Nanobody design against a Xenopus tropicalis pyrin domain-containing protein

The target is a pyrin domain-containing protein from the frog Xenopus tropicalis. The site combines hydrophobic and polar helical surface with neighbouring loops.

Target sequence: MGKTTWDALVLTLGNLPPEKFIMFKGKLNNFNVPGINRVTRSELEGKSVIDVADLLIRRYTKAKGIQVTLMVLAEIGEREACEELREALKGVEDYNEPMETADSMR

Starting nanobody: QVQLVESGGGLVQAGGSLRLSCAASGSLFSFLNVGWYRQAPGKQRDFLAVISFVGRTKYADSVKGRFTISRDNAKNTAYLQMNSLKVEDTAVYYCAANGLLDPDYVYWGQGTQVTVSS

Residues are numbered sequentially along each chain, not by an antibody scheme. All structures and binding changes here are computational predictions, not observations.

Initially, the binder's F31 (CDR1), F53 (CDR2) and L101 (CDR3) pack around the target helix bearing Q67, L70 and M71. Binder S30 hydrogen-bonds to target R86, and CDR2 also meets the target loop running through Y95, E97 and M99. Each candidate is made from, and compared with, the best design so far, called the reference. Swaps always refer to the binder.

1. Y105E is predicted to improve binding and becomes the reference. Neither side chain at this CDR3 position steadily contacts the target. Binder Y37 gains a hydrogen bond to the backbone of target A102, while binder R56 loses one to target L89. The contacts do not explain the gain.

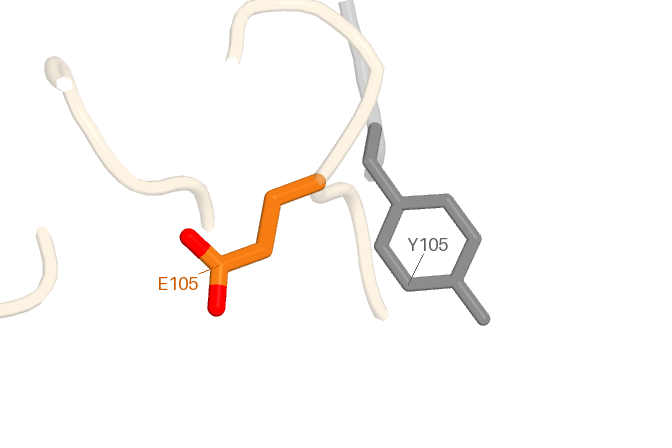
Y105E, with no target residue near enough to draw; close-ups show old side chains in gray, new ones in orange and target residues in blue. The close-ups each come from a single predicted structure, whose polar contacts are dashed; some don't hold up in repeat predictions, and the text doesn't count them.

2. F31M+F53H+L101F comes out far behind in the prediction and is dropped. No reliable binding pose emerges. The original side chains all pack around the target's Q67 helix, with L101 also reaching the target's own F31 and V33. Disturbing this whole hydrophobic cluster may be too much.

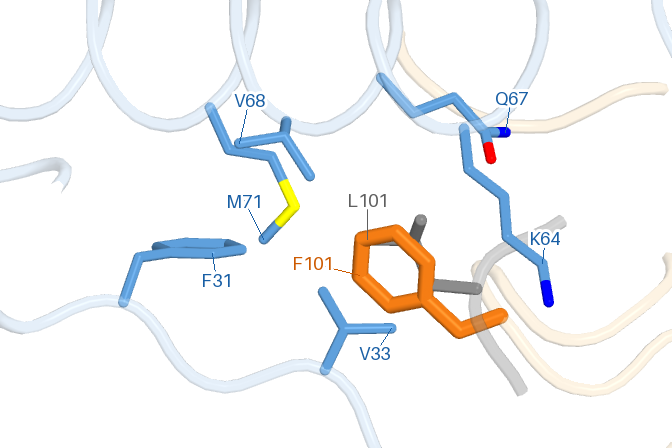
L101F with target F31, V33, K64, Q67, V68 and M71.

3. With F31H+F53S+V54D, predicted affinity falls sharply, so the reference stays. The model cannot place the binder with confidence. Polar groups replace the rings covering target L70, and a charge replaces a valine that grazes target I66, L89 and Y95. These largely nonpolar surfaces probably offer little compensation for shedding water.

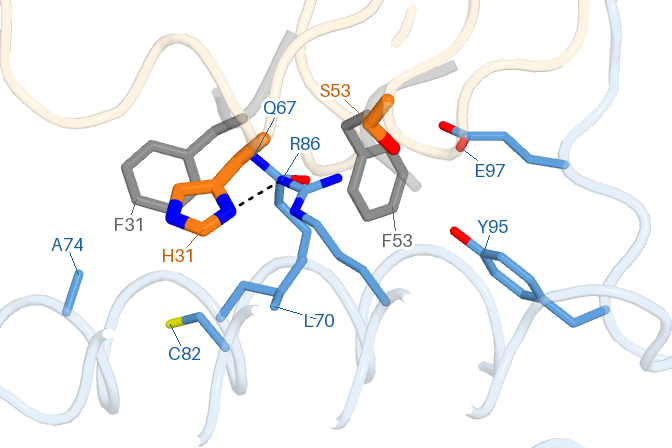
F31H and F53S with target Q67, L70, R86 and Y95.

4. S30Q+F31V is predicted to impair binding and is not kept. Q30 preserves the hydrogen bonding to target R86 and adds packing there. V31 still meets target L70 and M71 but loses the backbone hydrogen bond to Q67, and binder R56 comes off target Y95. Valine may fill the phenylalanine's space poorly.

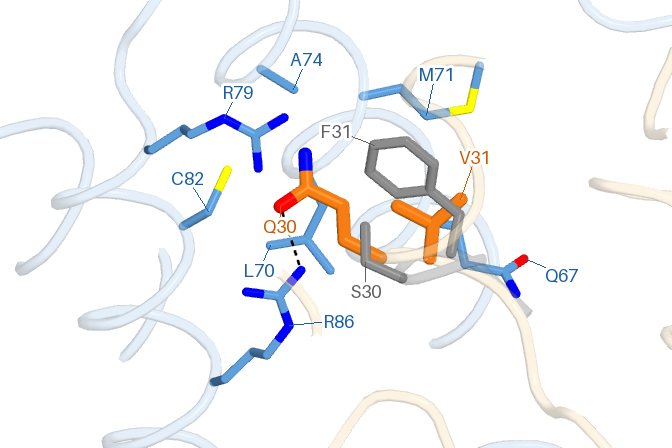
S30Q and F31V with target Q67, L70, M71 and R86.

5. Predicted affinity decreases with N33V+V50I, leaving the reference unchanged. In CDR2, I50 packs on target M99, which valine only brushes. In CDR1, position 33 trades glancing contact with target P98 and M99 for a similar touch on E97. Nothing here clearly accounts for the decline.

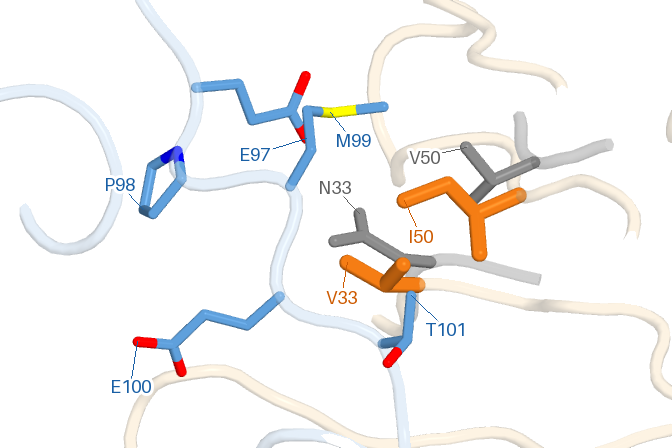
N33V and V50I with target E97, P98 and M99.

6. For R56N+G99Y, the modelled interface deteriorates, and the pair is discarded. N56 still packs on target Y95 but lacks arginine's hydrogen bonds to the backbone of V92 and Y95, plausibly because it is too short. Y99 in CDR3 only skims target Q67, as glycine does. Binder L101 gains a backbone hydrogen bond to Q67, while binder W108 leaves target A102.

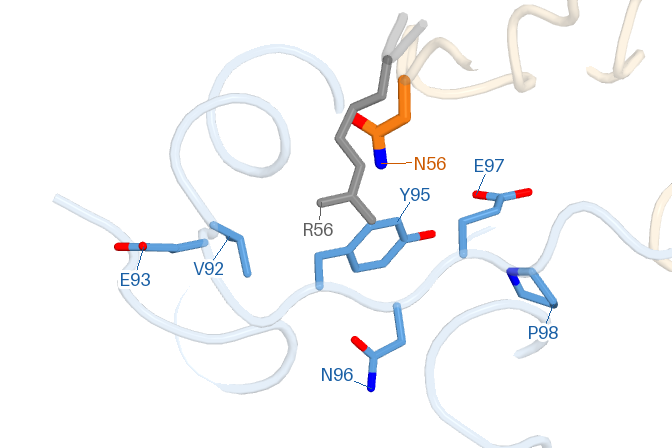
R56N with target V92, Y95 and E97.

7. F31E+F53N is predicted to impair binding severely and is set aside. No dependable pose is found. The phenylalanines cover target I66, L70 and M71 between them, so a carboxylate and an amide are likely a poor match. As in candidate 3, both change together and their shares cannot be separated.

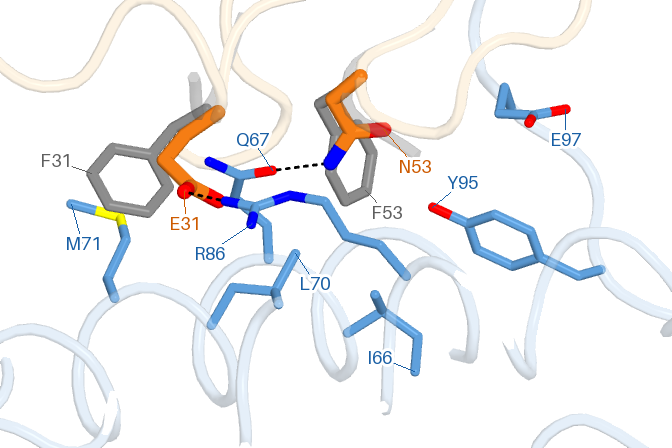
F31E and F53N with target I66, Q67, L70 and M71.

8. S30I+F53M+N98H comes out behind in the prediction, and the reference stands. I30 keeps its backbone hydrogen bond to target R86 but loses the one made by serine's hydroxyl, a possible cost. M53 retains phenylalanine's partners. In CDR3, H98 newly hydrogen-bonds to the backbone of target E100 and packs on A102 and M105, yet the combination still loses.

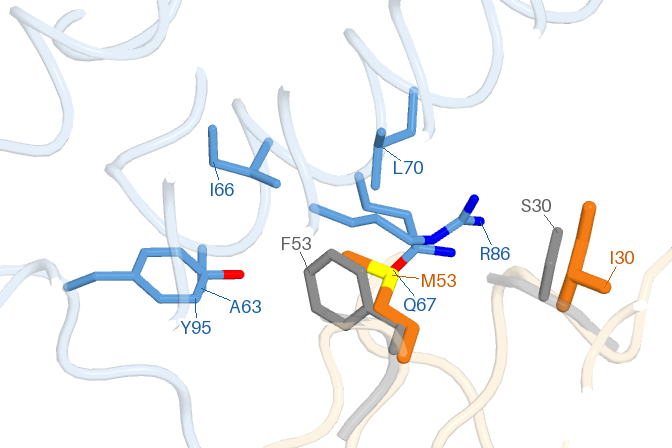
S30I and F53M with target I66, Q67, L70 and R86.

9. Predicted affinity falls steeply with F31L+F53Y, which is not retained. Both positions keep their packing partners, but L31 loses the backbone hydrogen bond to target Q67 and the pose shifts. Binder L100 leaves target A63, and binder L101 leaves target K64 and V68, although binder V106 gains target M105. Even conservative swaps here seem able to unseat CDR3.

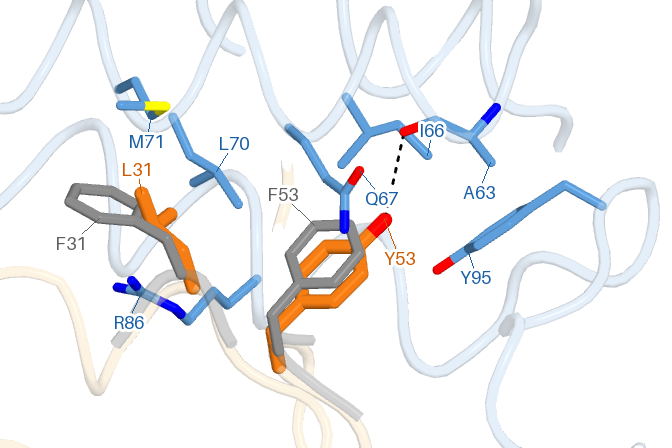
F31L and F53Y with target A63, Q67, L70 and M71.

10. S52L+F53W+V106R lands far behind in the prediction and goes no further. The binder's placement becomes uncertain. In the reference, S52 has no steady contact, F53 lies against the target's Q67 helix and V106 packs on target A102. Every replacement is larger, so crowding is a plausible cause.

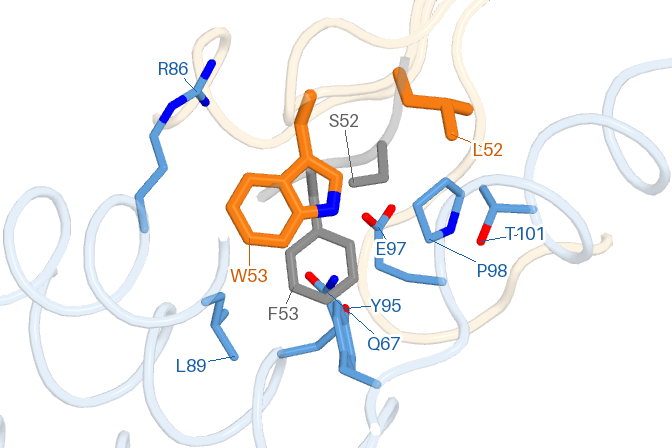
S52L and F53W with target Q67, R86, Y95 and E97.

11. With S52G+F53L, predicted affinity rises, giving a new reference. G52 lightly touches target E97 and M99. L53 gives up target I66 but keeps Q67, L70 and its backbone hydrogen bond to R86. The backbones of L53 and binder V54 now hydrogen-bond to target E97, and binder R56 regains its bond to target L89. Glycine may let CDR2 settle closer, though neither swap is tested alone.

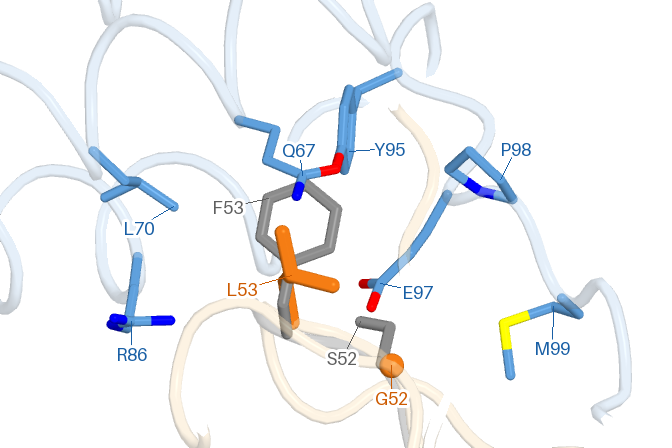
S52G and F53L with target Q67, L70, E97 and M99.

12. L53F+G99L+V106P is predicted to improve binding, and all three swaps carry forward. The restored F53 recovers target I66 while keeping the backbone bond to E97, so that bond does not require leucine. L99 only grazes target Q67, and P106 trades target A102 for R106 while staying on M105. Binder L101 gains a backbone hydrogen bond to Q67, although binder Y37 loses its packing. Fuller coverage of the helix may contribute.

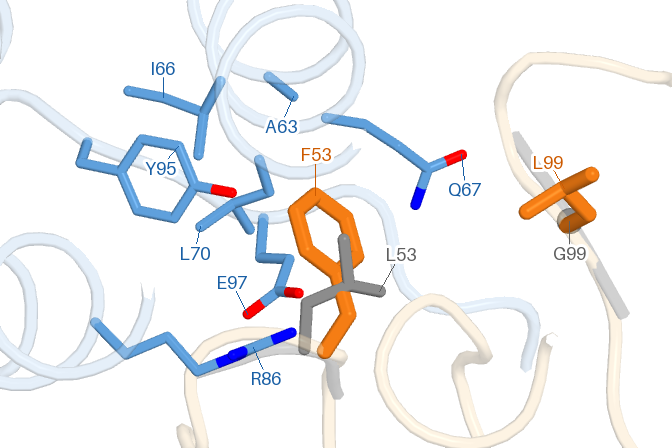
L53F and G99L with target I66, Q67, L70 and E97.

13. L28I leaves predicted affinity about the same and is not adopted. This CDR1 position loses only a faint touch on target M71, which suggests it is peripheral. Binder Y37 gains packing on target T101, and binder R56 a backbone hydrogen bond to target E97, without evident benefit.

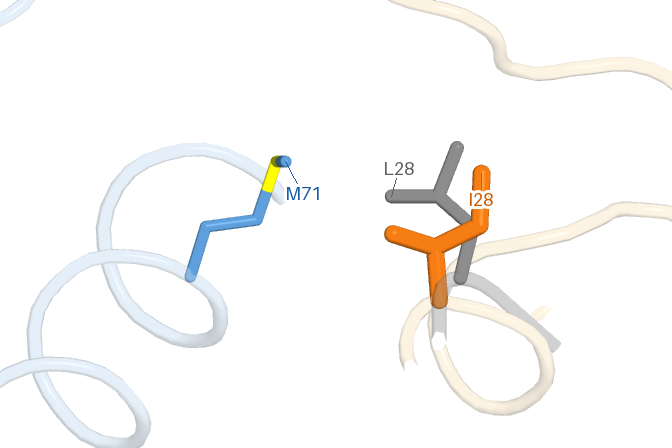
L28I with target M71.

14. The modelled interface improves with R56Y+P106T, which becomes the reference. Y56 hydrogen-bonds to the backbone of target L89, G91 and V92, with G91 replacing Y95 as a partner, and packs on E97 as well as Y95. Its backbone and that of binder G55 also bond to E97. T106 loses proline's contacts with target M105 and R106. The gain may therefore come from tyrosine's mix of reach, flat ring and hydroxyl, though that swap is not isolated.

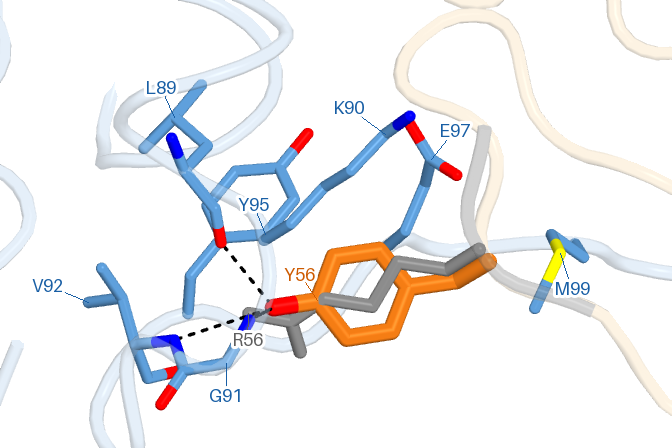
R56Y with target L89, G91, V92, Y95 and E97.

15. Predicted affinity decreases with F53I+L99F+L100I, so the reference holds. I53 keeps its backbone hydrogen bonds but packs only on target Q67, losing I66, L70 and E97. F99 adds packing on Q67, and I100 matches leucine's contacts, including target A63, K64 and P98. Thinner coverage at position 53 is the likeliest cost.

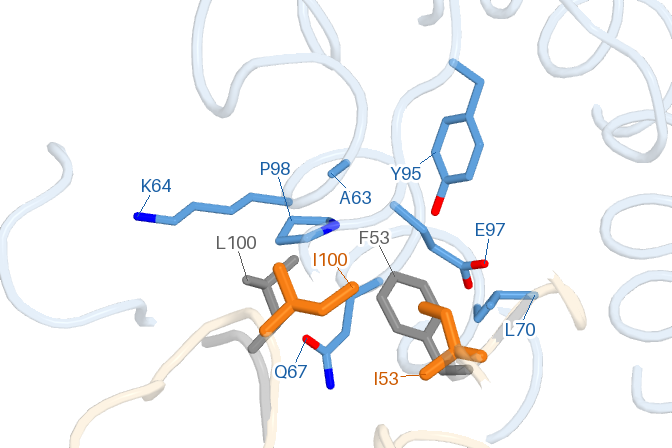
F53I and L100I with target A63, K64, Q67, L70 and P98.

16. G52Y+F53M is predicted to impair binding greatly and is discarded. The model settles on no convincing pose. Methionine keeps its contacts in candidate 8, so suspicion falls on tyrosine, which may not fit where glycine lies beside target E97 and M99.

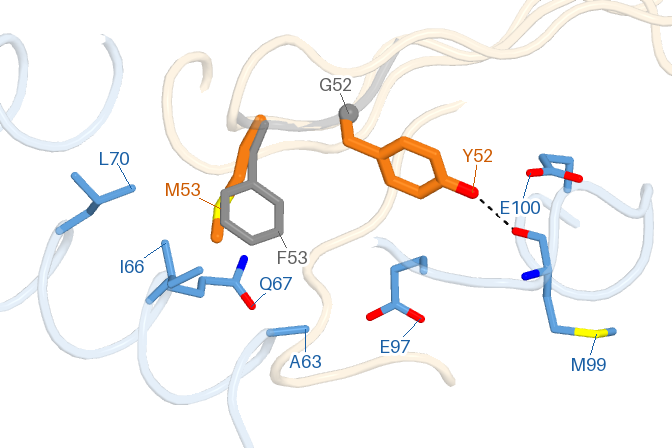
G52Y and F53M with target Q67, L70, E97 and M99.

17. V50L+K58F+L101Y comes out far behind in the prediction and is not kept. Y101 adds target P34 and M71 to leucine's contacts. In CDR2, L50 moves from target M99 to A102, and F58 packs on E97 where lysine brushes M99. Binder N33 loses its hydrogen bond to the backbone of target P98, and binder F47 leaves target T101. The added bulk may disturb the fit along this loop.

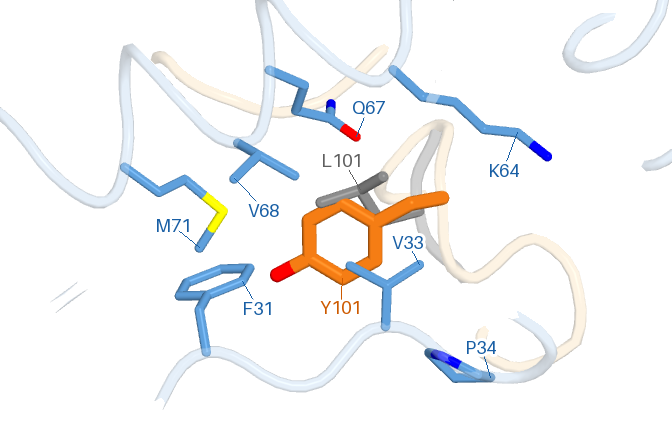
L101Y with target F31, V33, P34, Q67, V68 and M71.

The best design is candidate 14, which differs from the start by S52G+R56Y+G99L+Y105E+V106T. It comes out far ahead of the start in the prediction, with a confidently modelled interface.

Final sequence: QVQLVESGGGLVQAGGSLRLSCAASGSLFSFLNVGWYRQAPGKQRDFLAVIGFVGYTKYADSVKGRFTISRDNAKNTAYLQMNSLKVEDTAVYYCAANLLLDPDETYWGQGTQVTVSS

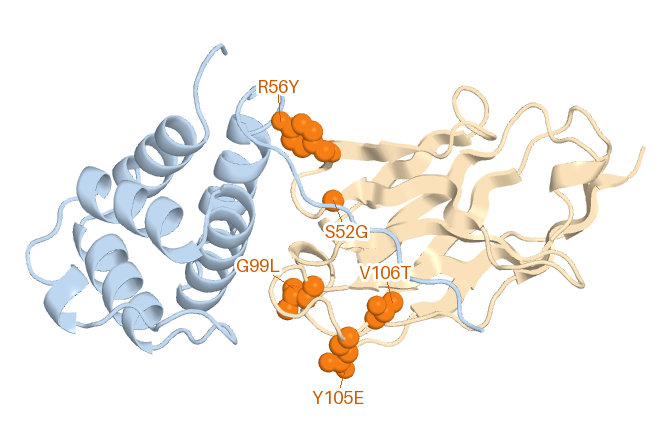
The final complex, with the target in pale blue, the binder in pale orange and side chains that differ from the start as orange spheres.

On the target's Q67 helix, the predictions favor hydrophobic binder side chains: phenylalanine at 31 over L70, M71 and A74, phenylalanine at 53 over I66 and L70, and leucines at 100 and 101 around K64 and Q67. Leucine at 53 also appears in an improved candidate. Serine at binder position 30 supplies hydrogen bonding to target R86.

Along the target's L89 to M99 stretch, they favor glycine at binder position 52, a CDR2 backbone bonded to E97, and a residue at 56, preferably tyrosine, that reaches the target backbone while packing on Y95. The binder's framework residues Y37, F47 and W108 cover target T101 and A102.

The predictions disfavor replacing binder F31, polar or larger residues at 53, bulk at 52, a short side chain at 56 and aromatics at 101. These patterns come from combined swaps, so each is an inference, and extra contacts alone do not ensure higher predicted affinity.